# Side-chain changes in a minibinder against a DNA repair methyltransferase

The target was methylated-DNA--protein-cysteine methyltransferase from Desulfovibrionaceae.

Target sequence: MNTDTFVTEHLCAGRLRLTLNWANGQLAETGIAWADDNAPPPSASEKTGPRTSHGHAVQDALRQYAAGRHADWPDLPLALEDCTPFTRRVLELLRTVPAGSTVTYGQLAAMAGRPGAARGVGQIMRRNRWPLLVPCHRVVGGNGKMTGFSGTGGIPLKEYLLRLEGALPAKD

Starting minibinder: SPLIFYIMIIFKAMGLKTFEELLEYLEEMARAGKAAGNNPNMLRFFESLAKLAKKAEGEFKRLMDEYLQ

Here is the predicted structure of the unmutated complex.
């Protein structure tokens, strides 16, 4: 029997909207956006808010995160099996970079055992299927500038996330 | 402790097989953060992980054995 199960959850907190797309019990991807960005009219039967036990844990963490507080993100079953071994290693190691810290593309490449692979790490960041939960926004250029970041439409959001985490100064 | 969680992520992601390999990796990354990398947050992070791993060696060997089966 070839039956696929898909669940989508839309979680909001503060200025952030986090979408979780589940496929067959694994987190196939997330989407991070400004709240109300591309806000489709939900049908009367569609509701925002968590629908799964994992979603409830993520909602709690997102609420703390959006408030600028420490967030305890749950360990989620990411659909990593399609990733190359190097891609998987880079993404998993990136999960260890805490809020308030950044690494360069070269530093993350070295952490993954391939110093000199900064360009390859840049491609991985551009294709990260799990933004926020795998914190590609914490990977920056060697001069600390937000140049060349994957998902060029994401740079203003990347800066906001870094300010929220205390890795960039507040805009006051 | 969130540090225990991070140590196990690293152990799994790097395909390490022994506690000694884990310690060697953590100490190497701390040295890299101190050297030309010039990333004091990563230095402190990897130093903290190495200290915790040393202090809780028995617990981590148990977790690693459970993972490796």
């Amino acid at each position: 029997m070839n039956t696929d199960t898909f669940v989508t959850e839309h979680l909001c907190a503060g200025r952030l909207r986090l979408t979780l797309n589940w496929a067959n019990g694994q987190l196939a991807e997330t989407g991070i956006a400004w709240a109300d960005d591309n806000a489709p009219p939900p049908s009367a039967s569609e509701k925002t808010g968590p629908r799964t036990s994992h979603g409830h844990a993520v909602q709690d963490a997102l609420r703390q995160y959006a408030a600028g507080r420490h967030a305890d993100w749950p360990d989620l079953p990411l659909a990593l099996e399609d990733c190359t071994p190097f891609t998987r290693r880079v993404l998993e190691l990136l999960r260890t970079v805490p809020a308030g810290s950044t690494v360069t593309y070269g530093q993350l490449a070295a952490m993954a055992g391939r110093p000199g692979a900064a360009r390859g790490v840049g491609q991985i960041m551009r294709r990260n299927r799990w933004p926020l939960l795998v914190p590609c926004h914490r990977v920056v250029g060697g001069n600390g500038k937000m140049t060349g970041f994957s998902g060029t439409g994401g740079i203003p959001l990347k800066e906001y996330l870094l300010r929220l985490e205390g890795a960039l100064p507040a805009k006051d | 402790s969130p540090l225990i969680f991070y140590i196990m992520i690293i152990f799994k992601a790097m395909g390490l097989k022994t506690f000694e390999e884990l310690l060697e990796y953590l100490e190497e990354m701390a040295r890299a953060g101190k050297a030309a990398g010039n990333n004091p947050n990563m230095l402190r992070f990897f130093e903290s992980l190495a200290k915790l791993a040393k202090k809780a060696e028995g617990e981590f060997k148990r977790l690693m054995d459970e993972y490796l089966q």

All structures and binding outcomes described here were computed, and none was measured.

## Helix 3 and the end of helix 1

The first variant carried Asn41Lys in the binder's helix 3, where the asparagine rested against target Ser101. The change was predicted to destabilize the complex, so the starting design remained the baseline, the best design so far. The variant could not be placed reliably on the target. A long, charged lysine may fit this spot less well than a short, neutral amide.

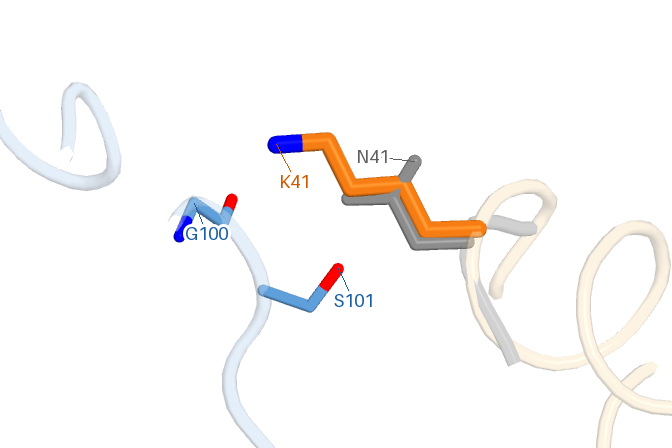
Asn41Lys overlaid on the baseline pose, with the old side chain gray, the new one orange, and target Gly100 and Ser101 blue. In every panel, a dashed line is a polar contact in that particular model; some don't hold up in repeat predictions, and the text doesn't count them.

One turn along, Phe45His replaced a binder ring that lay against target Thr96. This was predicted to boost binding greatly, and the variant became the baseline. His45 hydrogen-bonded to the Thr96 backbone and leaned on target Pro98, while binder Met42 picked up target Val97. Thr96 sits where a target helix gives way to a loop, and such places often leave backbone groups unpaired. Histidine probably suited it by offering a polar partner while keeping a flat ring for packing.

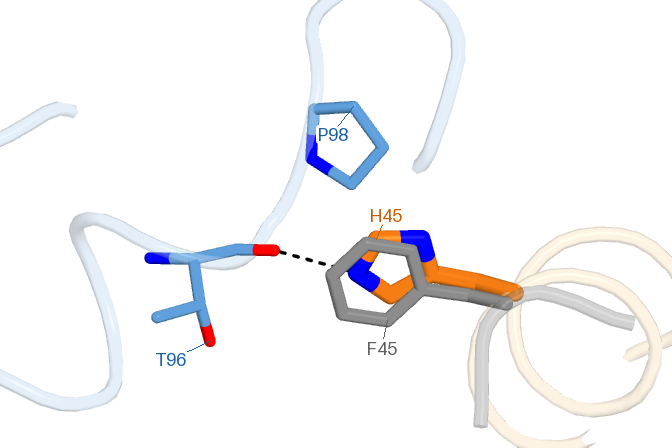
Phe45His beside target Thr96 and Pro98.

At the end of binder helix 1, Met14Phe altered a side chain nestled among target Arg89, Leu93 and Ala112. It was predicted to be strongly deleterious and was dropped. Phenylalanine reached the same residues, but binder Ala13 lost its contact with Leu93. The rigid ring may have propped the helix away from a surface to which flexible methionine could adapt.

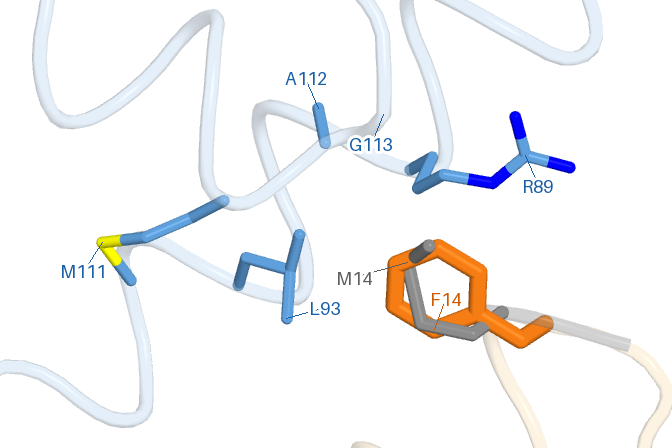
Met14Phe among target Arg89, Leu93, Met111, Ala112 and Gly113.

## The periphery

Pro2Gln changed a residue near the binder's N-terminus that had no consistent contact with the target. The change was predicted to stabilize the complex and joined His45 in the baseline. Gln2 had no regular partner on the target either, so the contacts do not explain the gain.

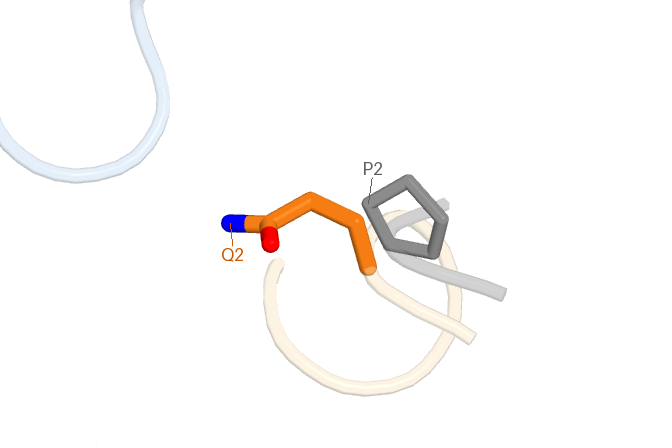
Pro2Gln, with no target residue near enough to be drawn.

In binder helix 2, Lys34Glu reversed the charge of another residue without a lasting target contact. The predicted effect was neutral, and lysine stayed. Glutamate did not engage the target either, which suggests that the sign of the charge mattered little here.

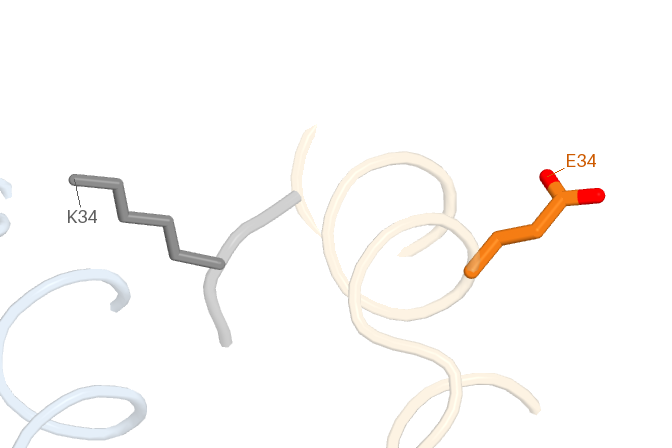
Lys34Glu, with the old binder overlaid on the new pose and no target residue in drawing range.

## The rings of helix 3

His45Thr exchanged the binder ring that bonded to the backbone of target Thr96 and lay against Pro98. Binding was predicted to diminish sharply, so histidine was retained. No dependable arrangement of the complex emerged. Threonine can form hydrogen bonds, but it is short and branched. Taken with the phenylalanine result, this suggests that the position needed both the reach of a ring and a polar atom.

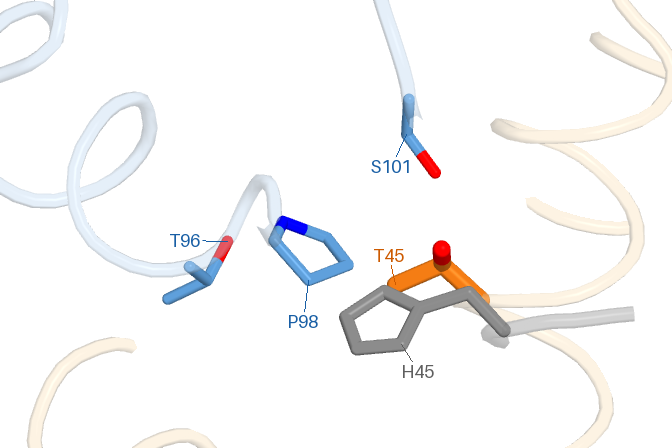
His45Thr with target Thr96, Pro98 and Ser101.

Next door, Phe46Arg replaced a binder side chain that pressed against target Met111. It was predicted to destabilize the complex severely and was not kept. The binder's position became uncertain, leaving no new contacts to read. A plausible cause is the cost of burying a charge against a nonpolar methionine, though the binder's own packing might also have suffered.

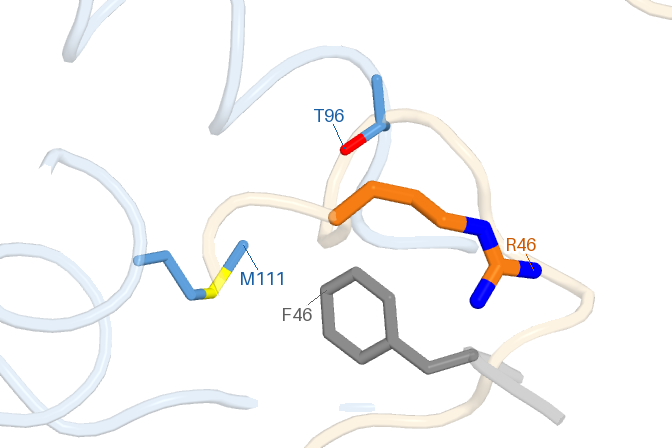
Phe46Arg overlaid on the baseline pose, with target Thr96 and Met111.

## Along helix 1

Phe5Tyr added a hydroxyl to the binder ring that touched target Asp75. This variant was predicted to be neutral, and the baseline kept Phe5. Tyrosine preserved the packing and formed hydrogen bonds to target Asp75 and Arg95. Those bonds may only have replaced ones that the charged side chains already made with water, yielding little net benefit.

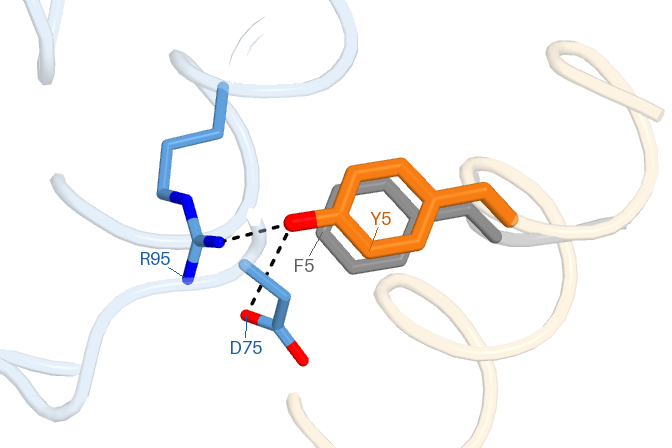
Phe5Tyr next to target Asp75 and Arg95.

Met14Glu returned to the binder methionine lodged among target Arg89, Leu93 and Ala112. The prediction was for greatly diminished binding, and the baseline stood. The variant had no trustworthy bound pose. Although glutamate could in principle pair with Arg89, its charge would also have lain beside nonpolar Leu93 and Ala112. Together with Met14Phe, this pointed to a site that prefers a side chain both hydrophobic and pliable.

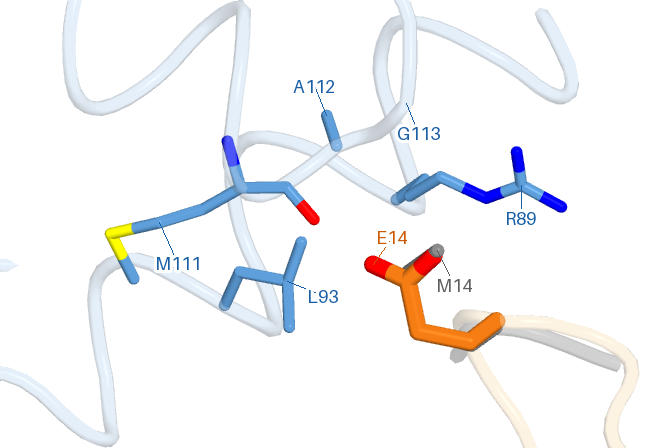
Met14Glu overlaid on the baseline pose, with target Arg89, Leu93, Met111, Ala112 and Gly113.

With Tyr6His, a smaller ring took the place of the binder tyrosine lying on target Thr96. The change was predicted to be deleterious and was set aside. His6 still touched Thr96, and binder Ala36 gained a contact with target Gln107, so the contacts give no clear account of the loss. The smaller side chain may simply have covered less surface.

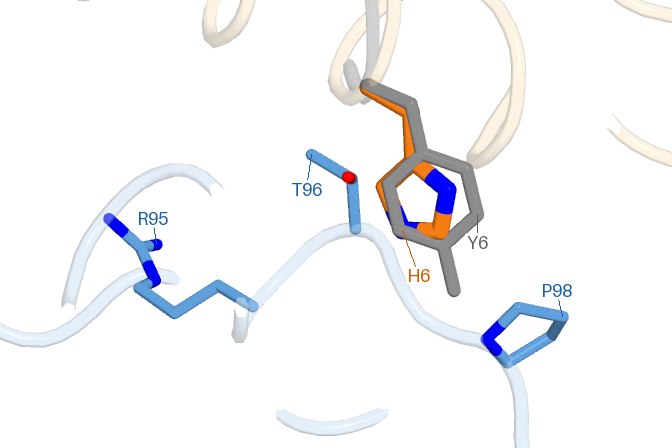
Tyr6His near target Arg95, Thr96 and Pro98.

## Around target Gln107

Asn39Tyr fell in the loop between binder helices 2 and 3. The asparagine hydrogen-bonded to the backbone of target Thr102, and it both bonded to and rested on target Gln107. The change was predicted to diminish binding, so Asn39 remained. Tyrosine lay against target Thr102 and Val140 and bonded to the backbone of target Gly144, while binder Asn41 regained its contact with target Ser101. The original hydrogen bonds were gone, however, and the new contacts apparently did not make up for them.

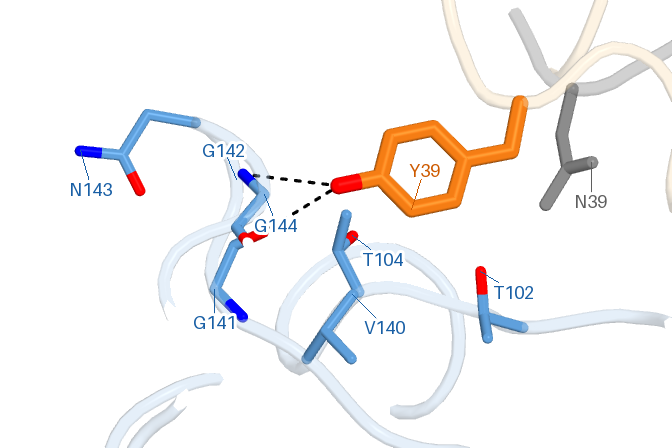
Asn39Tyr with target Thr102, Thr104 and the stretch from Val140 to Gly144.

Gly33Phe put a ring on binder helix 2, where glycine had made no persistent contact with the target. Predicted to be beneficial, it entered the baseline alongside Gln2 and His45. Phe33 settled against target Gln107 and Met111. In addition, binder Asn38 formed a hydrogen bond to Gln107, and binder Met42 recovered the Met111 contact seen in the starting design. The ring probably filled vacant space at the interface, and replacing a flexible glycine may also have steadied the helix.

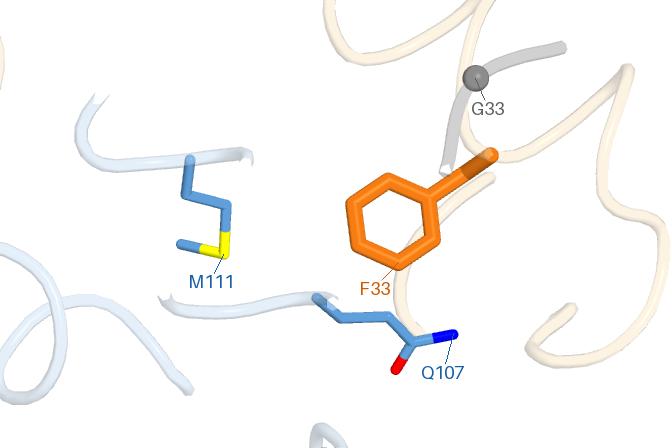
Gly33Phe with target Gln107 and Met111, the old binder overlaid on the new pose.

## Helix 1 and the loop after it

Tyr6Arg revisited the binder tyrosine, which by then touched target Pro98 as well as Thr96. The change was predicted to leave binding about the same and was not carried forward. Arginine kept those contacts, and binder Gln2 reached target His70. Its long side chain may have covered the surface much as tyrosine did. Set beside Tyr6His, this suggests that reach mattered more than aromaticity.

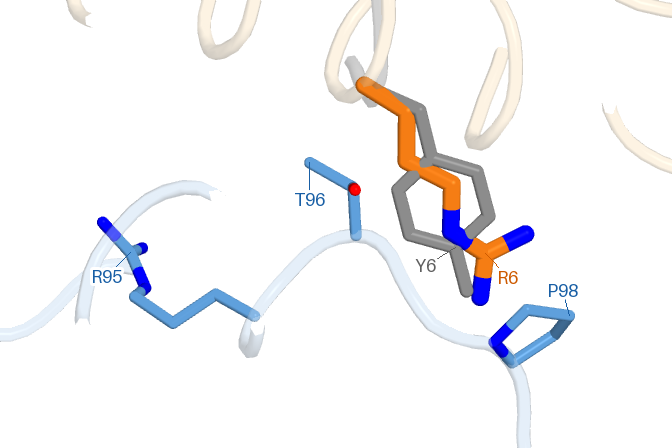
Tyr6Arg near target Arg95, Thr96 and Pro98.

Just beyond helix 1, Gly15Tyr replaced a binder loop residue that only grazed target Arg89. A large destabilization of the complex was predicted, and glycine stayed. The variant's placement was too uncertain for contacts to supply a reason. Glycines after helices often adopt backbone angles that are costly for other residues, so tyrosine may have distorted the turn next to binder Met14.

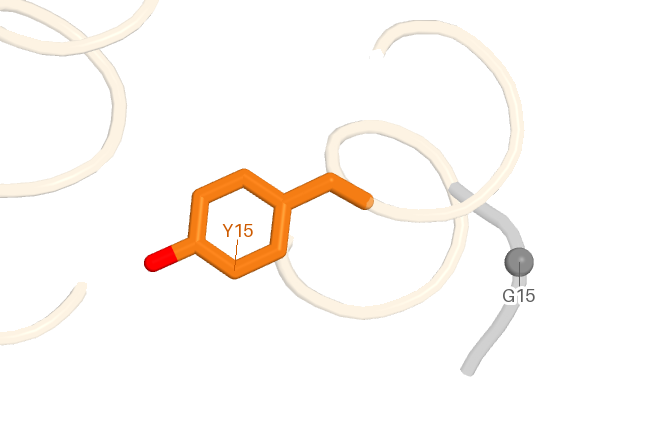
Gly15Tyr overlaid on the baseline pose, with no target residue close enough to show.

Ala13Gly removed the methyl group from a binder residue that touched target Leu93 and bonded through its own backbone to target Arg89. It was predicted to be neutral, leaving the baseline unchanged. Glycine made only glancing contact with target Arg89 and Glu92. The alanine's interactions therefore seem to have contributed little, which also cautions against blaming the Met14Phe result on the lost Ala13 contact alone.

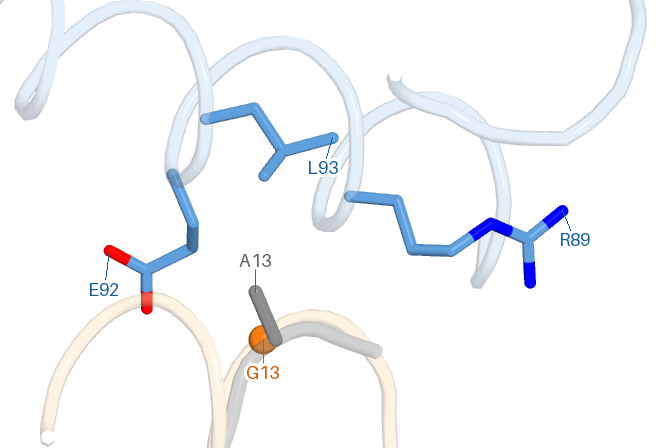
Ala13Gly beside target Arg89, Glu92 and Leu93.

## The interface as a whole

The best design overall combined Phe45His, Pro2Gln and Gly33Phe. It was predicted to bind far better than the starting design, and its interface was modelled with confidence.

Final sequence: SQLIFYIMIIFKAMGLKTFEELLEYLEEMARAFKAAGNNPNMLRHFESLAKLAKKAEGEFKRLMDEYLQ

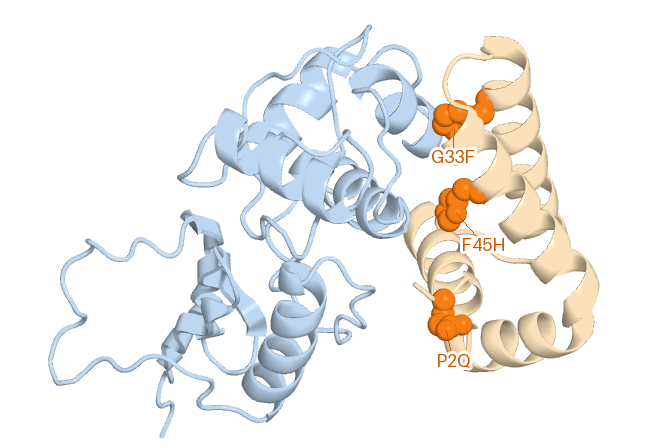
The final complex, with the target pale blue, the binder pale orange, and the side chains from Pro2Gln, Gly33Phe and Phe45His as orange spheres.

The predictions favored a binder that surrounded target Met111 with nonpolar side chains. Binder Met29, Phe33, Met42 and Phe46 did this, while Tyr25 bonded to the Met111 backbone. On binder helix 1, Tyr6, Ile9 and Ile10 covered target Thr96, with a long side chain preferred at position 6. Position 14 did best with a flexible, hydrophobic methionine among target Arg89, Leu93 and Ala112.

The favored polar residues at binder positions 45 and 39 were those that met the target's backbone at Thr96 and Thr102. Position 45 called for a ring able to hydrogen-bond, as histidine did. Position 39 called for a compact amide, which also joined binder Asn38 in bonding to target Gln107. Glutamine was preferred to proline at binder position 2, for reasons the contacts did not reveal.

The predictions argued against the charged residues tried at binder positions 14, 41 and 46, bulky rings at 14, 15 and 39, and the shorter replacements His6 and Thr45. Extra contacts alone were a poor guide, since the hydrogen bonds added by Phe5Tyr brought no predicted gain in binding.